# Mutating a nanobody against bacterial shikimate kinase

The starting design was a 115-residue nanobody lying across a largely helical face of bacterial shikimate kinase. No experimental data support the structures or binding outcomes described here; all are computed predictions.

Target sequence: MACGMVKEAFLAEDLATLRASLPPAPAPLAHPYLIVVSGLPGSGKSTFSRRLAQRVPVLLMESDALRKALFGTPTHSLAESTRLFRAIHALVEEHLQRGIPVLLDATNLQETHREPLYAIAERTRASLILVWVEAPEEVVRQRLEKRMRREDSTDLSDATWEVYLRMRATAERPHRPHFVVDTSRDITPVLEKIARLVRRMSGGR

Starting nanobody: QVQLQESGGGLVQAGGSLRLSCAASGSTISDGLITWYRQAPGKQREWVATMFSLGLIAYASSVEGRFTLSRDNAKNTVYLQMNSLKPEDTAVYYCNLLDFGEEYWGQGTQVTVSS

Residues are numbered sequentially along each chain, without an antibody numbering scheme. The binder's CDR2 lay against target Leu15, Ala90, Glu93, Ile120 and Arg123. CDR1 and CDR3 both made backbone hydrogen bonds to target Gln97, while framework residues reached target Ala9 and Ala12. This design was the first baseline, and each variant was compared with the baseline of its time.

## Ser53→Tyr

Carrying Ser53→Tyr in CDR2, the binder was predicted to attach much less firmly. The serine had hydrogen-bonded to target Glu93 through its side chain, and to Glu93 and Arg123 through its backbone. The variant could not be placed reliably, perhaps because a ring overfilled this polar site.

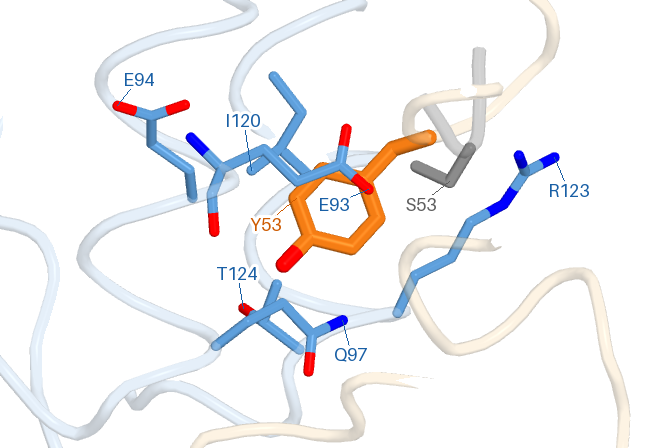
Binder Ser53→Tyr, overlaid on the earlier pose near target Glu93 and Arg123, with the old side chain gray, the new one orange and target residues blue. These views use one predicted model apiece and draw its polar contacts as dashes; a bond that most other predictions lack is treated as absent in the text.

## Leu98→Ser

In predicted binding, Leu98→Ser in CDR3 made the design far inferior to the baseline. The leucine had rested against target Gln97 and Arg98, whose side chains offer methylene groups beneath their polar tips. Serine would cover little of that surface, and no dependable pose emerged.

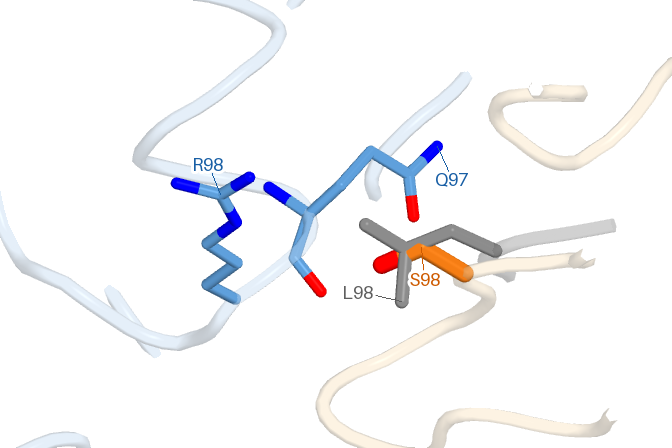
Binder Leu98→Ser with target Gln97 and Arg98.

## Leu98→Phe

The Leu98→Phe variant looked like a worse binder in the model. The ring still met target Arg98 but lost Gln97. Binder Leu33 also left target Glu93, and binder Asp99 lost its salt bridge to target Arg125. Hydrophobicity alone was apparently not enough at this position.

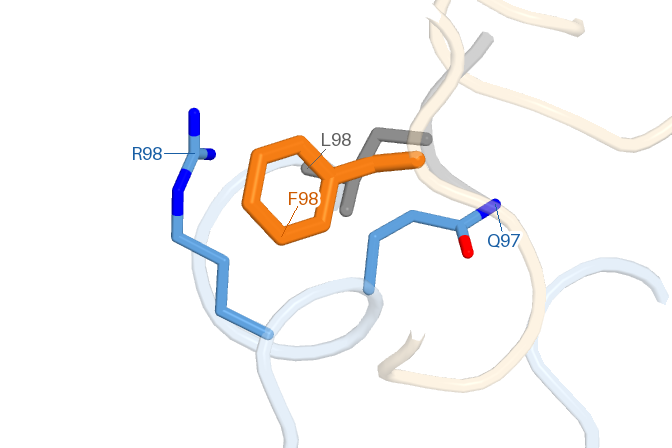
Binder Leu98→Phe beside target Gln97 and Arg98.

## Asp99→Ile

With Asp99→Ile in CDR3, the binder was expected to hold much more firmly, and this became the baseline. The salt bridge to target Arg125 disappeared, and the isoleucine only grazed target Gln97. However, binder Leu54 gained contact with target Ala119, and binder Phe100 with target Thr124. The benefit may have been indirect, with the loops settling better against the surface.

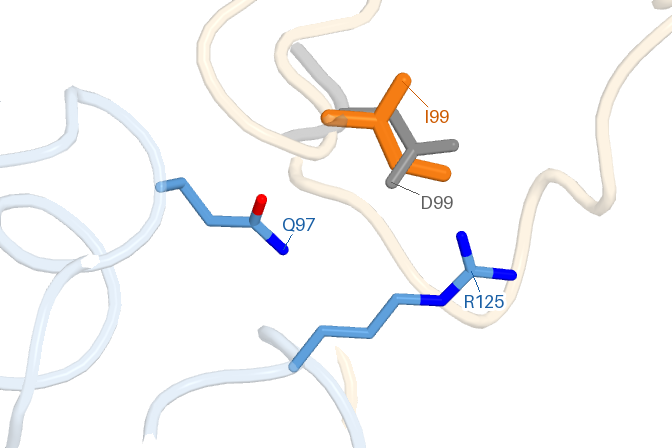
Binder Asp99→Ile with target Gln97 and Arg125.

## Ile99→Ser

Ile99→Ser left the design inferior to the new baseline in computed binding. Both residues merely brushed target Gln97, and binder Glu64 even gained contact with target Ala9, so the contacts did not explain the decline. Isoleucine may have supported the loop's shape better.

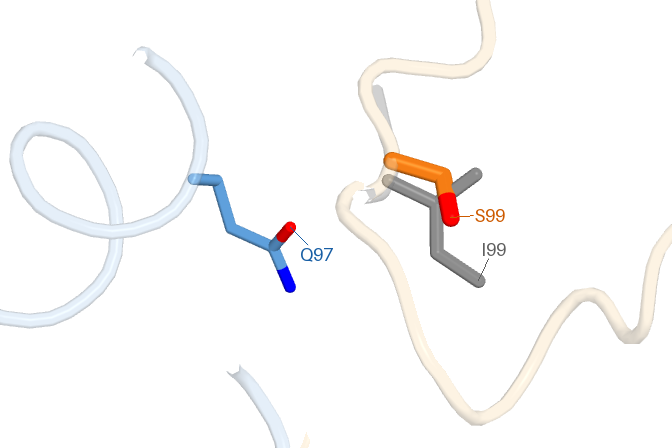
Binder Ile99→Ser near target Gln97.

## Phe52→Tyr, Ile57→Leu and Leu98→Asn

The variant combining Phe52→Tyr, Ile57→Leu and Leu98→Asn was modelled as a far worse binder, with no trustworthy pose. In the baseline, CDR2's Phe52 lay against target Leu15, Ala90 and Glu93, while Ile57 hardly reached target Leu11. A polar replacement for binder Leu98 was a plausible cause, given the serine result, but the mutations were not separated.

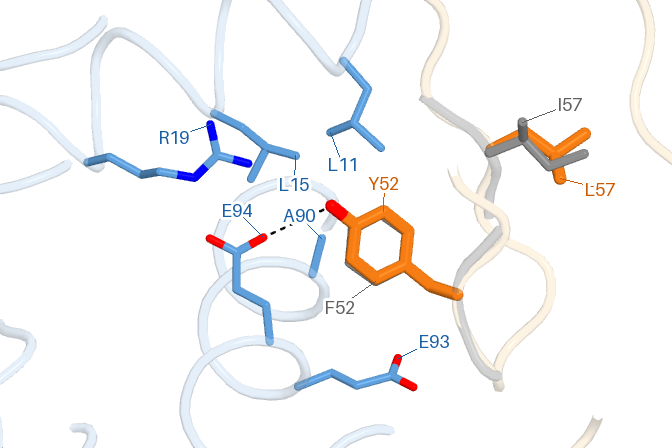
Binder Phe52→Tyr and Ile57→Leu with target Leu11, Leu15, Ala90 and Glu93.

## Leu98→Ile

Carrying Leu98→Ile, the binder was predicted to attach about as firmly as before, and leucine was retained. Isoleucine preserved the contacts with target Gln97 and Arg98. Together with the earlier replacements, this suggested a preference for a medium-sized aliphatic side chain, with either branching pattern.

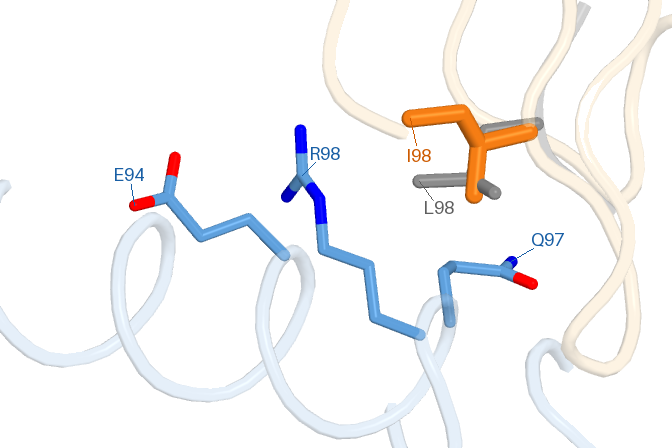
Binder Leu98→Ile with target Glu94, Gln97 and Arg98.

## Leu54→Thr, Ile99→Thr and Gly101→Ser

Together, Leu54→Thr, Ile99→Thr and Gly101→Ser put predicted binding far below the baseline. CDR2's Leu54 had covered target Ala119 and Ile120, whereas threonine only skimmed Glu93, Ile120 and Arg123. Binder Thr99 stayed marginal, and Ser101 kept the backbone bond to target Gln97 while adding a hydrogen bond to the backbone of target Gly99. Lost nonpolar contact may have outweighed that addition, though no single mutation could be blamed.

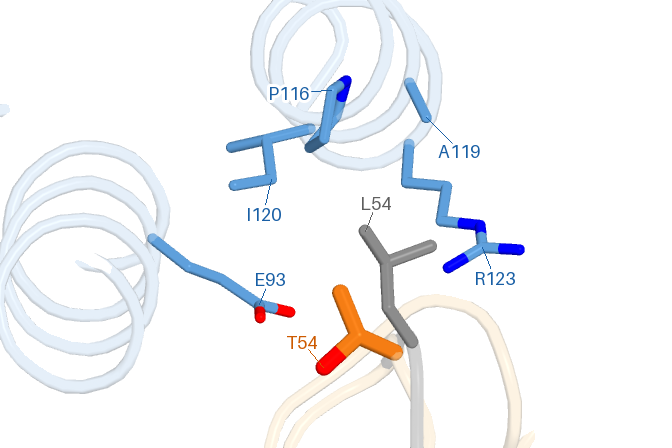
Binder Leu54→Thr among target Glu93, Ala119, Ile120 and Arg123.

## Ser53→Glu

The Ser53→Glu variant looked like a much poorer binder in the prediction and had no reliable placement. Glutamate might seem a natural partner for target Arg123, but it would also bring a longer, negatively charged side chain toward target Glu93, where serine had made its hydrogen bonds.

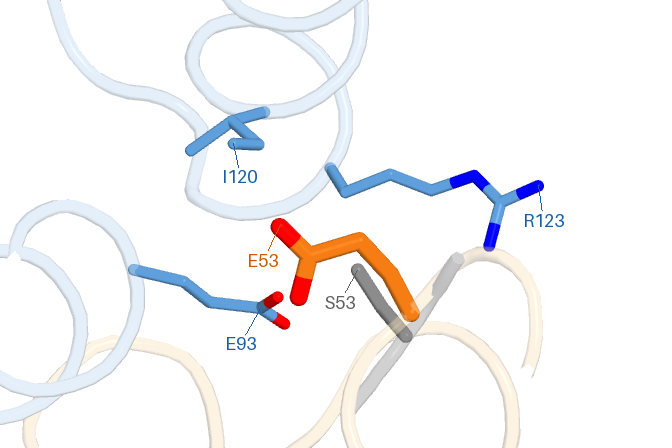
Binder Ser53→Glu, overlaid on the earlier pose, with target Glu93, Ile120 and Arg123.

## Phe52→Trp, Tyr59→Gly and Phe100→Val

With Phe52→Trp, Tyr59→Gly and Phe100→Val, the binder was expected to hold about equally well, so the baseline stood. The pose shifted. Tryptophan kept the old ring's contacts and hydrogen-bonded to the backbone of target Ala90, while binder position 59 remained peripheral to target Ala12. Valine lost target Thr124 but kept Arg125 and the backbone bond to Gln97. Gains and losses may have cancelled.

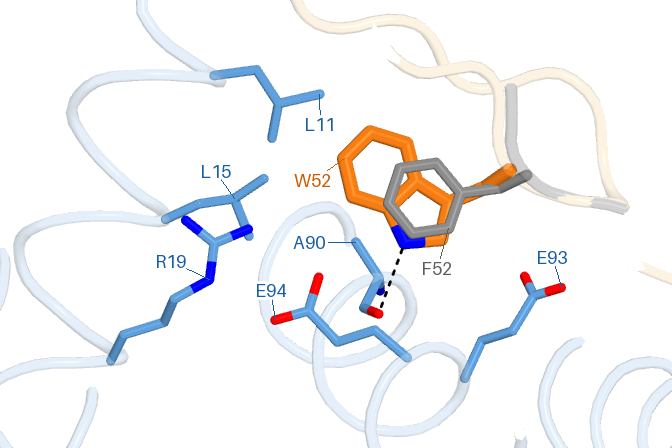
Binder Phe52→Trp with target Leu15, Ala90 and Glu93.

## Ala58→Ile

Ala58→Ile in CDR2 made the design inferior in modelled binding. Isoleucine added target Leu15 to alanine's contacts with Leu11 and Ala12, and binder Glu64 engaged target Ala9. But binder Phe52 lost Leu15, and binder Leu54 lost target Ile120. The extra bulk seemed to compete with neighbours that already fitted.

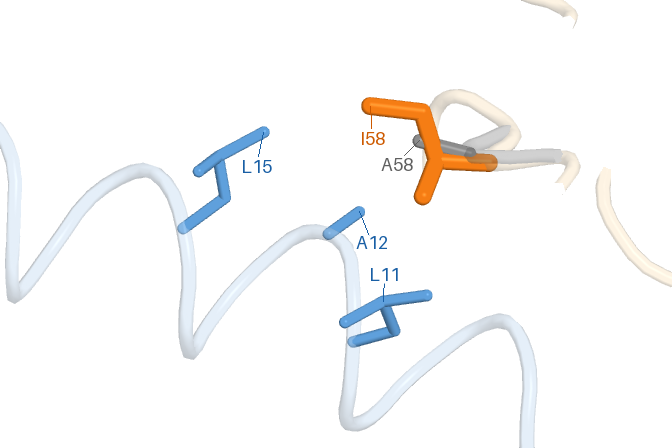
Binder Ala58→Ile against target Leu11, Ala12 and Leu15.

## Leu33→Ile

The Leu33→Ile variant was predicted to be a better binder and became the baseline, retaining Ile99. This CDR1 residue lay against target Glu93, Glu94 and Gln97 both before and after, so its partners did not explain the gain. Beta branching may have improved the local fit or steadied the backbone.

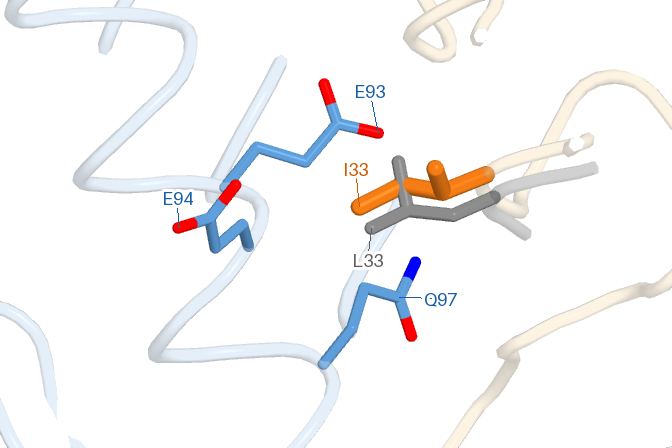
Binder Leu33→Ile against target Glu93, Glu94 and Gln97.

## Ser53→Asn

Carrying Ser53→Asn, the binder was predicted to attach far less firmly. Asparagine kept the hydrogen bonds to target Glu93 and rested against it, but the backbone bond to target Arg123 vanished, and binder Leu54 lost target Ala119. Tyrosine, glutamate and asparagine are all larger than serine, which pointed to limited room.

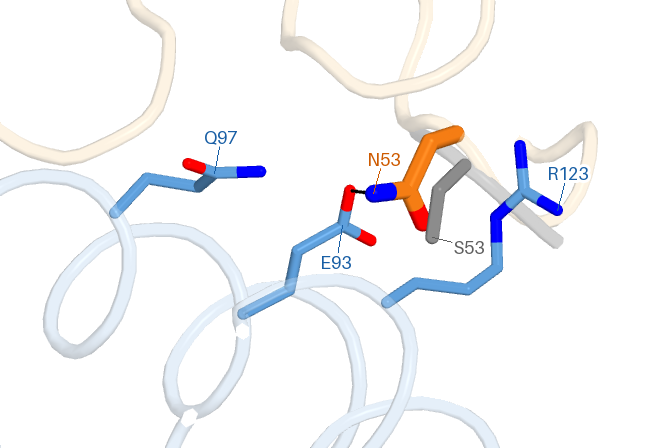
Binder Ser53→Asn with target Glu93, Gln97 and Arg123.

## Gly32→Leu

In computed binding, Gly32→Leu in CDR1 left the design far inferior to the baseline. Glycine had lightly touched target Glu93 and Gln97; leucine only brushed Gln97. Binder Ser53 lost its packing against target Arg123, and binder Leu56 lost target Leu11. The loop may have needed glycine's small size or conformational freedom.

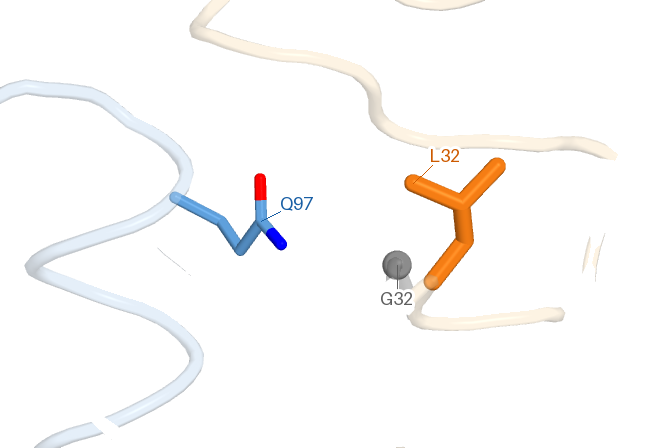
Binder Gly32→Leu near target Gln97.

## Asp31→Ser

The Asp31→Ser variant looked neither better nor worse in the model, and aspartate stayed. Serine kept this CDR1 position's backbone hydrogen bond to target Gln97 but gave up a salt bridge that the baseline made with target Arg123. That ion pair apparently added little, as is common near solvent.

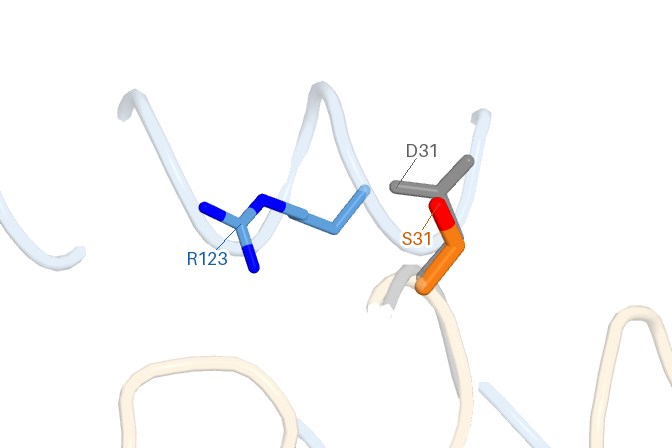
Binder Asp31→Ser with target Arg123.

## Phe52→Tyr, Phe100→Tyr and Gly101→Arg

With Phe52→Tyr, Phe100→Tyr and Gly101→Arg, the binder was expected to attach more firmly, and all three were kept. Tyr52 preserved the ring's contacts and added packing and a hydrogen bond with target Glu94. Tyr100 stayed against target Thr124 and Arg125, now hydrogen-bonding to the latter. Arg101 reached target Pro28 and Arg98, and both CDR3 residues retained their backbone bonds to target Gln97, although binder Ala58 lost target Ala12.

The credit could not be divided, but the mutations shared a pattern: each extended an existing interaction site without sacrificing its contacts. Tyr52 was also evidently tolerable, which shifted suspicion for the earlier poor combination toward Asn98 or Leu57.

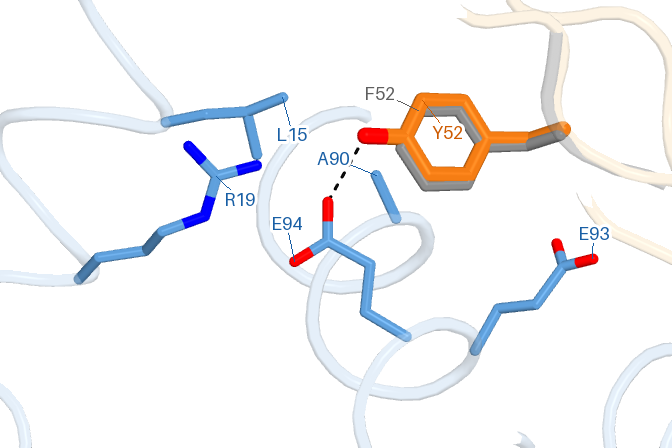
Binder Phe52→Tyr with target Leu15, Ala90, Glu93 and Glu94.

## The resulting design

The best design overall carried Leu33→Ile, Phe52→Tyr, Asp99→Ile, Phe100→Tyr and Gly101→Arg. It was predicted to bind far better than the start, with a confidently modelled interface.

Final nanobody: QVQLQESGGGLVQAGGSLRLSCAASGSTISDGIITWYRQAPGKQREWVATMYSLGLIAYASSVEGRFTLSRDNAKNTVYLQMNSLKPEDTAVYYCNLLIYREEYWGQGTQVTVSS

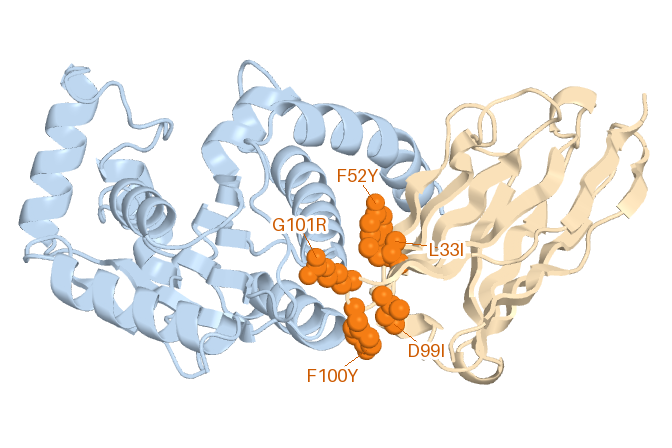
The final complex, with the target pale blue, the binder pale orange and side chains differing from the start as orange spheres.

## What this target wants from a binder

The predictions favored a binder centred on target Glu93, Gln97 and Arg123. Binder Ser53 supplied a small hydrogen-bonding residue at Glu93 and Arg123, while the backbones of binder residues 31, 100 and 101 held Gln97. Around them, the models preferred isoleucine at binder position 33, leucine or isoleucine at 98, and isoleucine at 99 despite its slight direct contact.

Binder Leu54 covered the nonpolar patch at target Ala119 and Ile120, and an aromatic ring at binder position 52 spanned target Leu15 and Ala90. Tyrosines at binder positions 52 and 100, hydrogen-bonding to target Glu94 and Arg125, were favored as a set with binder Arg101.

The predictions argued against enlarging binder Gly32, Ser53 or Ala58, and against polar or aromatic replacements for binder Leu98. Salt bridges from binder positions 31 and 99 appeared dispensable: on this surface, close fit seemed to matter more than pairing charges.